Fitting a minibinder to a DUF2922 domain protein

A binder for this site must cover hydrophobic side chains from a helix, a strand and a loop while accommodating the acids, amides and arginine around them. The target is a DUF2922 domain-containing protein from Staphylococcaceae, and the binder is an 88-residue minibinder. Nothing here is measured: all structures and binding effects come from a prediction model.

Target sequence: MNKKLVVVFNTDADRRFTLNISNPADDLTEETLLQEAGRLIATNALAPTQGKPVSVYSAKIVEQNVTELI

Starting binder: SKEERKRKGREILKAALKEAKNEEKNNSKEAGIKVLRDNFKLAVRATGVKLSDKTIEEIFDSLLELLEKSKDWESLVEALLEVLEAMQ

Predicted complex (target, then binder):
Amino acid sequence: MNKKLVVVFNTDADRRFTLNISNPADDLTEETLLQEAGRLIATNALAPTQGKPVSVYSAKIVEQNVTELI
Amino acid sequence: SKEERKRKGREILKAALKEAKNEEKNNSKEAGIKVLRDNFKLAVRATGVKLSDKTIEEIFDSLLELLEKSKDWESLVEALLEVLEAMQ
């Protein structure tokens, strides 16, 4: 199974920054995601071109399943 | 230059992937994690970004929680590289 965690942050420049994490934990909860994303924000270590993350805008798990017909 | 320092940091992390796999094989998953944690600190320092060791370890541990000590070393290294690229 091919899962990707897509976390979108609001930035201090009123833009969006997306962090992509392949194969996230199977038992990842909303609580853990918000806690760990909040820790990343609190470090002030991230300064992508879009601006520094200040809050979580959205987070979703995208799952791709491939069915081979041959 | 900043690009050269970022490249060096990425090279450190990519090389650490093989070492982490070897440490897991020869010792334990925890030993492999330690290799990546130590090398993430080295990679961040190589970029010239001024962060304390405590802050760097906090970032590493946060990514680990999202991956829950992934059995897939490639995914952990990929996440570390993505965060490293997002640092100044």

The binder's third helix lies along the target helix bearing Glu36, Arg39, Leu40 and Thr43, and its fourth helix follows the target strand from Phe17 to Ser22. Each design makes swaps in the parent, meaning the best binder so far.

The first design makes Leu63Trp, Leu66Tyr and Ser75Gln. In the third helix, Leu63 grazes target Ile21 and Leu40, while Leu66 rests against Ile21, Leu28 and Glu36 and shares a backbone hydrogen bond with Ala25. In the fourth, Ser75 touches target Ser22 and bonds to Asn23. With these swaps, binding is expected to fall far below the parent's. No reliable complex emerges, so crowding by the aromatic rings is only a guess.

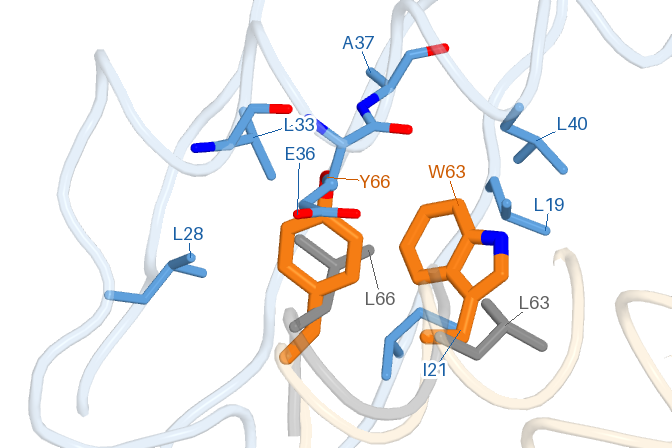
Leu66Tyr and Leu63Trp near target Ile21, Leu28, Glu36 and Leu40, with old side chains gray, new ones orange and target residues blue. The close-ups each come from a single predicted structure, whose polar contacts are dashed; a bond that most other predictions lack is treated as absent in the text.

Next come Ser62Trp, Ser75Thr and Glu78Val. Ser62, in the third helix, hydrogen-bonds to target Glu36 and touches Leu40; Ser75 and Glu78 bond to target Asn23 and Ser22, respectively. After these swaps, the binder likely binds much more loosely. Trp62 reaches target Leu19, but Val78 has no lasting partner, and binder Ile59 and Leu66 lose target Leu40 and Ile21. The indole may wedge the surfaces apart, although no swap is isolated.

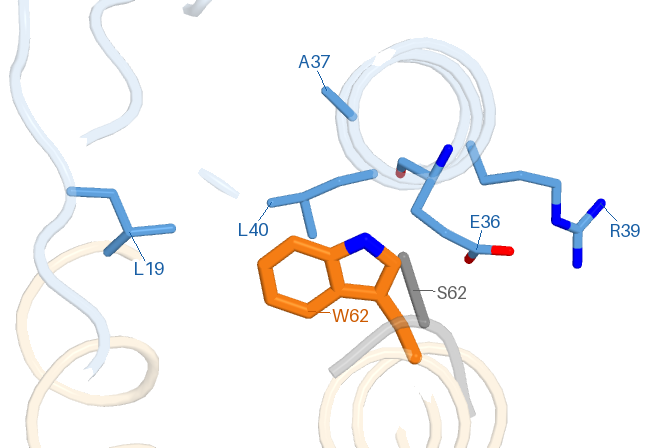
Ser62Trp beside target Leu19, Glu36, Arg39 and Leu40.

Now take Ser62Gln, Leu66Arg and Gln88Lys. Ser62 and Leu66 both meet target Glu36, and the terminal Gln88 leans on target Ala47. In summary, the prediction is a large setback. The binder cannot be placed with confidence; one plausible cost is putting a charge among Leu66's hydrophobic neighbors.

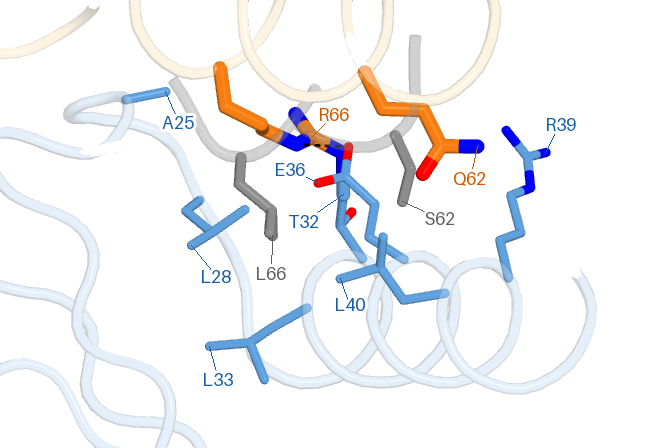
Leu66Arg and Ser62Gln with target Leu28, Leu33, Glu36 and Leu40.

Ser62Ala removes the hydroxyl that bonds to the side chain and backbone of target Glu36. The predicted change in binding is an increase. Ala62 keeps only the contact with target Leu40. A methyl group probably suits that leucine better, and alanine favors a helix, whereas serine's bonds may scarcely repay the cost of shedding water. This design becomes the parent.

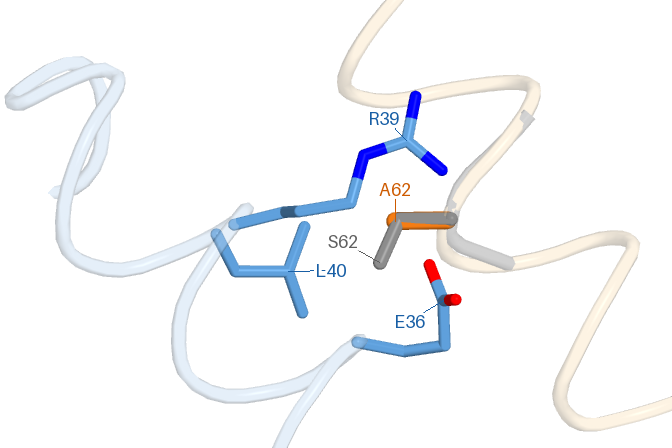
Ser62Ala beside target Glu36, Arg39 and Leu40.

Glu58Asp shortens a third-helix acid that, in this parent, only brushes target Arg39 and Thr43. The computed outcome is no real change in binding. Binder Asp58 and Asp61 both form salt bridges with Arg39, but water probably competes well for these charges. The parent stays.

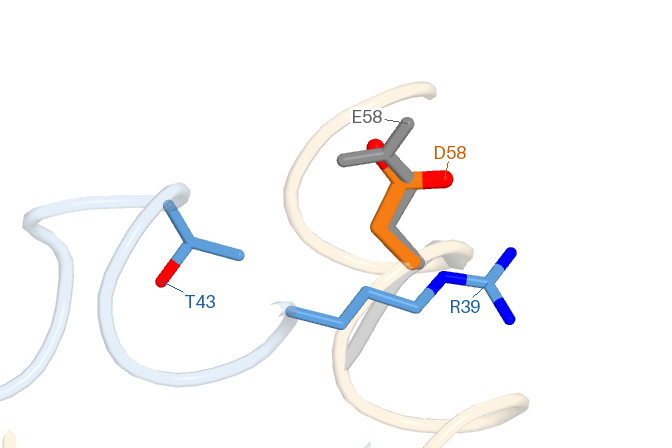
Glu58Asp near target Arg39 and Thr43.

Consider Ile59Leu, Leu63His and Met87Arg. Ile59 sits against target Leu40 and Thr43, Leu63 skims Ile21 and Leu40, and Met87, near the binder's end, skims Ala45 and Leu46. Once all three are in place, binding is expected to decrease sharply. There is no trustworthy arrangement to inspect, though polar groups may be unwelcome beside these hydrophobic residues.

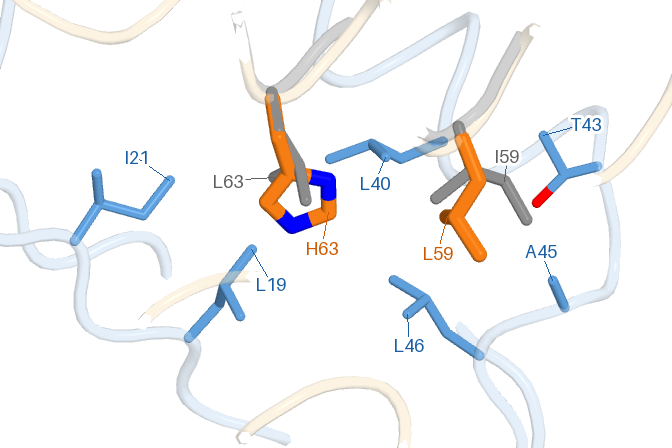
Ile59Leu and Leu63His among target Ile21, Leu40, Thr43 and Leu46.

Glu68Asn changes a residue in the loop between the two binding helices, lightly touching target Ala25 and Asp26. After this swap, the binder likely binds as before. Asn68 hydrogen-bonds to target Asp26 and pairs backbones with Asn23. An amide is a natural partner for an acid, yet this is apparently insufficient, and the parent is unchanged.

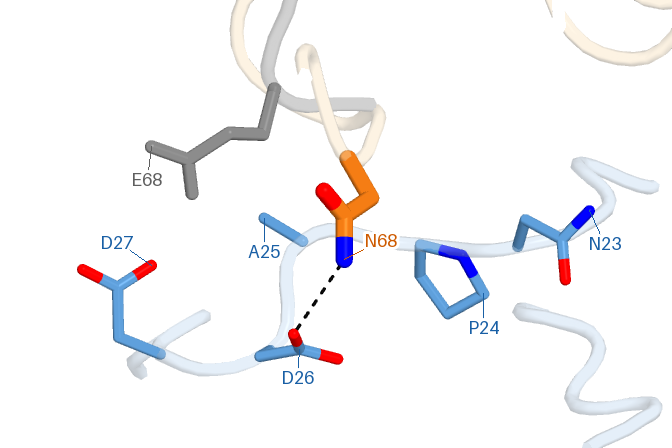
Glu68Asn beside the target loop from Asn23 to Asp27.

Another design combines Glu58Asp, Leu66Ser and Glu68Ser. Both acids make only glancing contact, while the parent's Leu66 nestles among target Ile21, Leu28, Leu33 and Glu36. The prediction amounts to a major setback. Asp58 pairs with target Arg39, but both serines hardly reach the target. Since Glu58Asp alone is neutral and position 68 tolerates asparagine, lost leucine packing is the likeliest cause, though unproven.

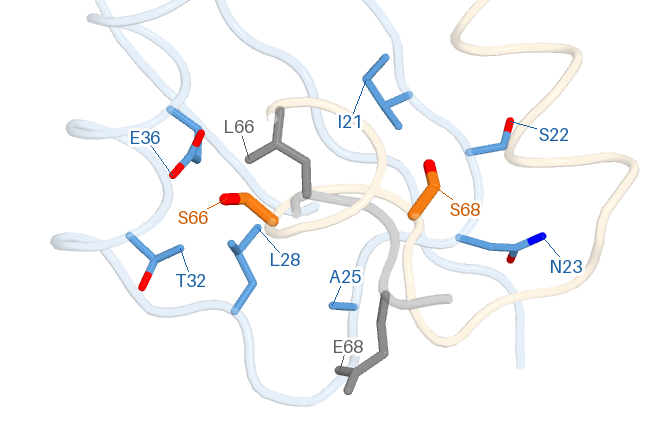
Leu66Ser and Glu68Ser with target Ile21, Ala25, Leu28 and Glu36.

Ala62Ile, Leu66Gly and Glu82Lys follow. Ala62 touches target Leu40, Leu66 sits by Ile21 and Leu28, and Glu82, in the fourth helix, lies on Leu19 and Asn20 and bonds to the latter's backbone. The modelled change in binding is a steep decrease. Ile62 adds target Arg39 and Lys82 keeps Asn20, but Gly66 makes little contact, and binder Thr55 and Leu67 lose target Thr43 and Ile21. Glycine may both leave a hollow and loosen the helix, with the other swaps possibly contributing.

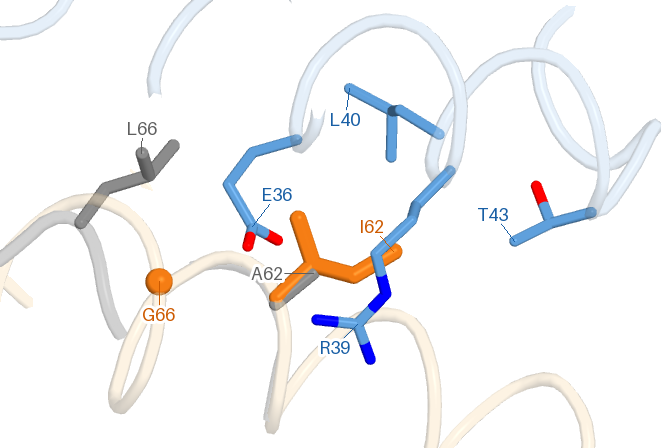
Leu66Gly and Ala62Ile near target Glu36, Arg39, Leu40 and Thr43, with the old binder laid onto the new pose.

Next are Glu58Asp, Glu78Asp and Ala86His. Glu58 grazes target Arg39, Glu78 bonds to Ser22, and Ala86, ending the fourth helix, touches Phe17 and Pro48 and pairs backbones with Ala47. The predicted outcome is essentially unchanged binding, so the parent stays. His86 keeps alanine's contacts, suggesting room for a ring. Asp78 loses target Ser22 and binder Glu82 loses Asn20; either these contacts matter little, or a new backbone bond from binder Gln88 to target Ala45 compensates.

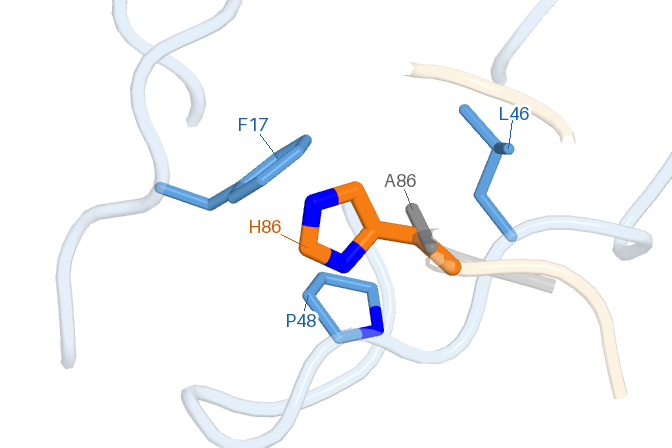
Ala86His beside target Phe17, Leu46 and Pro48.

Glu68Asn now comes with Ser75Asp and Gln88Asn. Glu68 brushes target Ala25 and Asp26, Ser75 bonds to Asn23 and the Ser22 backbone, and Gln88 touches Ala47. For this variant, binding is expected to stay level with the parent. Asn68 again engages target Asn23 and Asp26, Asp75 keeps only Asn23, and Asn88 still meets Ala47. These small polar residues seem tolerated, but the design is not adopted.

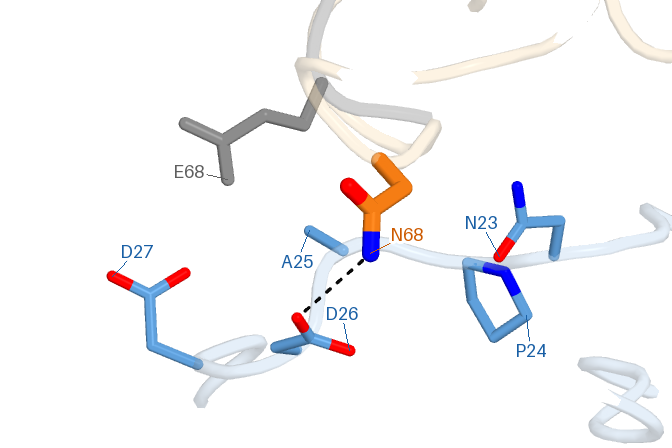
Glu68Asn with target Asn23, Ala25 and Asp26.

Glu65Asp shortens a third-helix acid that lies against target Glu36, close to a like charge. After the swap, the binder likely holds about as well as before. Asp65 gains a salt bridge with target Arg39 but remains near Glu36. Pairing with this arginine again seems to add little, and the parent stands.

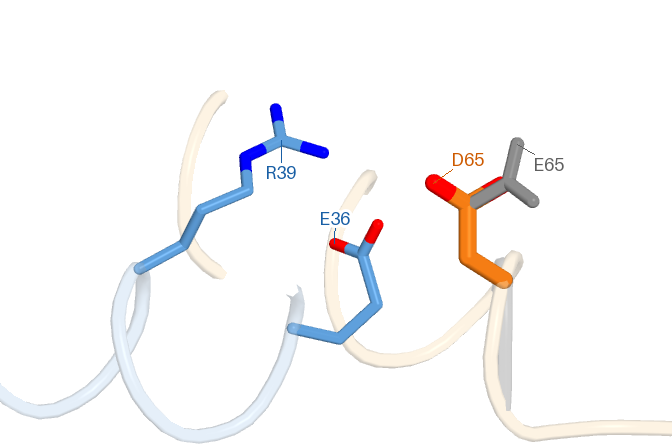
Glu65Asp near target Glu36 and Arg39.

Now consider Ala62Ile, Leu66Ala and Glu82Met, whose old residues face, respectively, target Leu40, the patch around Leu28, and Leu19 with Asn20. Overall, a large setback is predicted. Ile62 spreads over target Glu36, Arg39 and Leu40, and Met82 meets Asn20 and Ile21, while Ala66 retains only its backbone bond to Ala25. Added bulk elsewhere apparently cannot replace the leucine, and may itself disturb the fit.

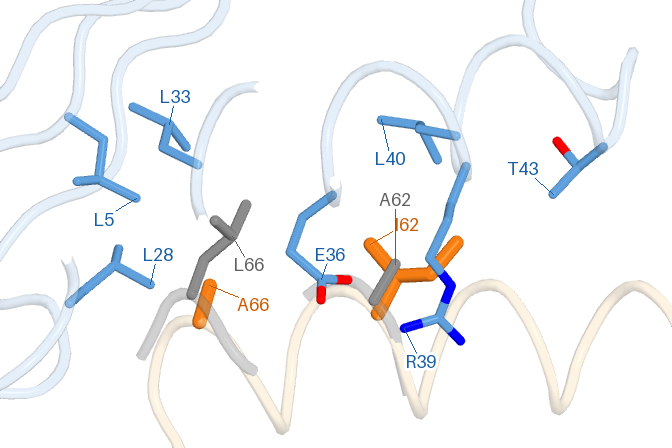
Leu66Ala and Ala62Ile among target Leu5, Leu28, Leu33, Glu36 and Leu40.

Ser75His replaces the serine that hydrogen-bonds to target Ser22 and Asn23. The computed change in binding is a decrease. His75 touches both residues but bonds to neither. The ring is probably too bulky to sit as a small polar group does, and the swap is dropped.

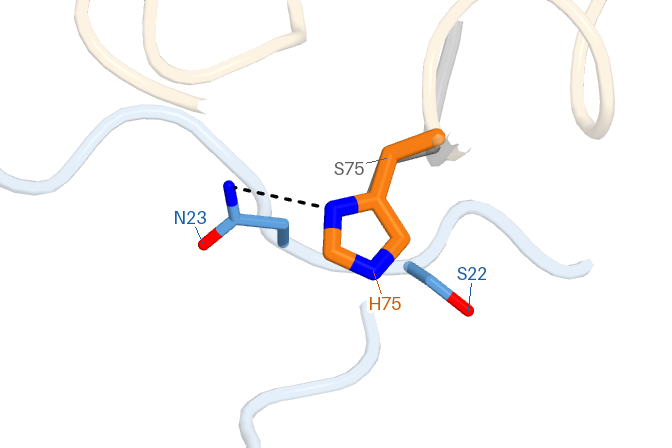
Ser75His beside target Ser22 and Asn23.

Glu65Gln neutralizes the acid lying against target Glu36. The expected outcome is no appreciable change in binding. Gln65 keeps the contact without the like charge, which suggests that the repulsion alone costs little. The parent is retained.

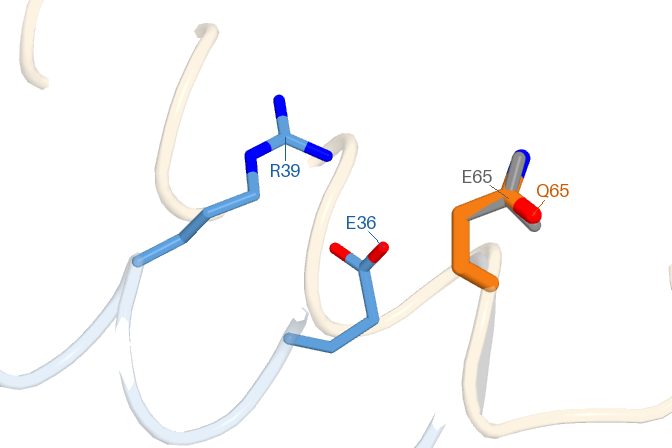
Glu65Gln near target Glu36 and Arg39.

Glu65Ala, Glu68Asn and Lys71Met come together. Glu65 lies on target Glu36, while in the binder's loop Glu68 grazes target Ala25 and Asp26, and Lys71 grazes Asn23 and Asp26. With these swaps, binding is expected to increase over the parent's. Ala65 still touches Glu36, Asn68 bonds to Asp26 and the Asn23 backbone, and Met71 has no persistent contact. Binder Glu82 also gains a bond to target Asn20. Fewer acids facing acids, plus alanine's helix preference, may add up. However, Glu68Asn and Glu65Gln are each neutral alone and Lys71Met is never isolated, so no single swap earns the credit. This design becomes the parent.

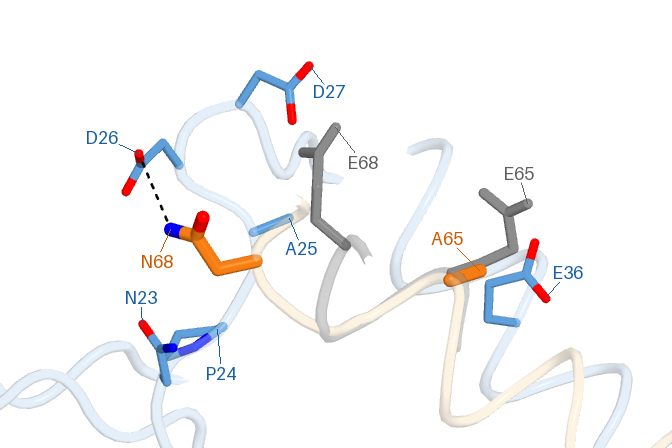
Glu68Asn and Glu65Ala with target Asn23, Asp26, Asp27 and Glu36.

Leu51Val, Leu67Met and Glu78Met alter two loop leucines, resting on target Ala45 and Ile21 respectively, and the acid bonded to target Ser22. After these swaps, the binder likely binds as its parent does. Met67 preserves the Ile21 contact, Val51 scarcely reaches Ala45, and Met78 finds no stable partner. Methionine seems an adequate substitute at 67, and the lost contacts appear inexpensive. The swaps are not kept.

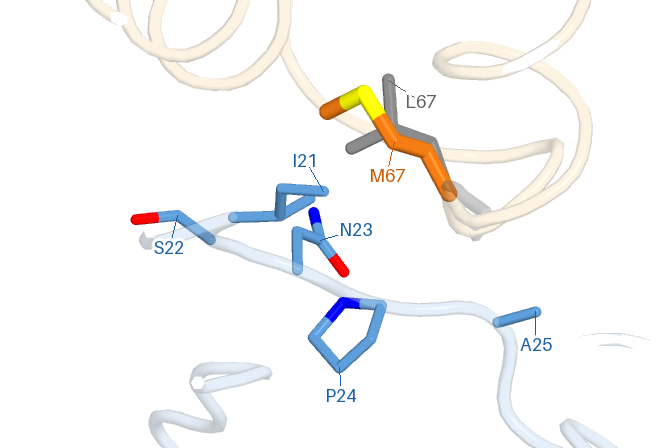
Leu67Met beside target residues Ile21 through Ala25.

The best design overall carries Ser62Ala, Glu65Ala, Glu68Asn and Lys71Met. It is predicted to bind better than the start, with a confidently modelled interface.

Final binder: SKEERKRKGREILKAALKEAKNEEKNNSKEAGIKVLRDNFKLAVRATGVKLSDKTIEEIFDALLALLNKSMDWESLVEALLEVLEAMQ

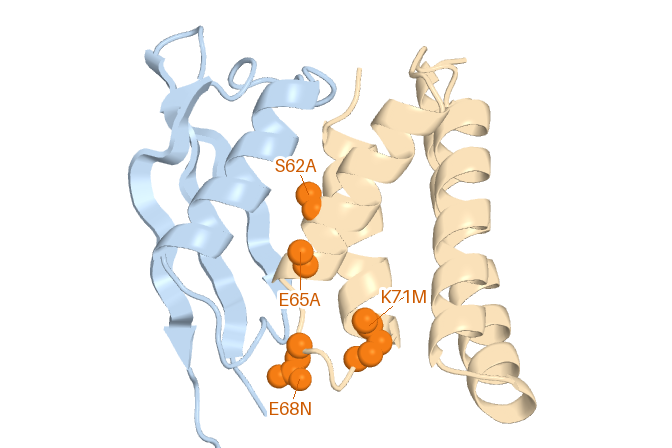
The whole final complex, with the target pale blue, the binder pale orange and the side chains that differ from the start as orange spheres.

For this target, the predictions favor a hydrophobic center, with binder Leu66 against target Leu5, Ile21 and Leu33, Ile59 on target Leu40 and Thr43, and leucine or methionine at 67 on target Ile21. Every design replacing Leu66 fares far worse, as do those replacing Leu63, although all carry other swaps too. Facing target Leu40, position 62 prefers alanine to serine, and larger residues there appear only in much poorer combinations.

Around that center, the predictions favor binder Ala65, Asn68 and Met71 as a set, which leaves uncharged residues facing target Glu36 and Asp26. Position 75 is best kept small and polar; since the final Ser75 simply rests on target Ser22, size may matter more there than hydrogen bonding. Binder Glu82 and Ala86 cover the target strand, and positions 58, 78 and 86 allow some variation. The changes to avoid are shrinking, enlarging or charging Leu66, crowding positions 62 and 63, and placing histidine at 75, while extra salt bridges to target Arg39 bring no predicted gain.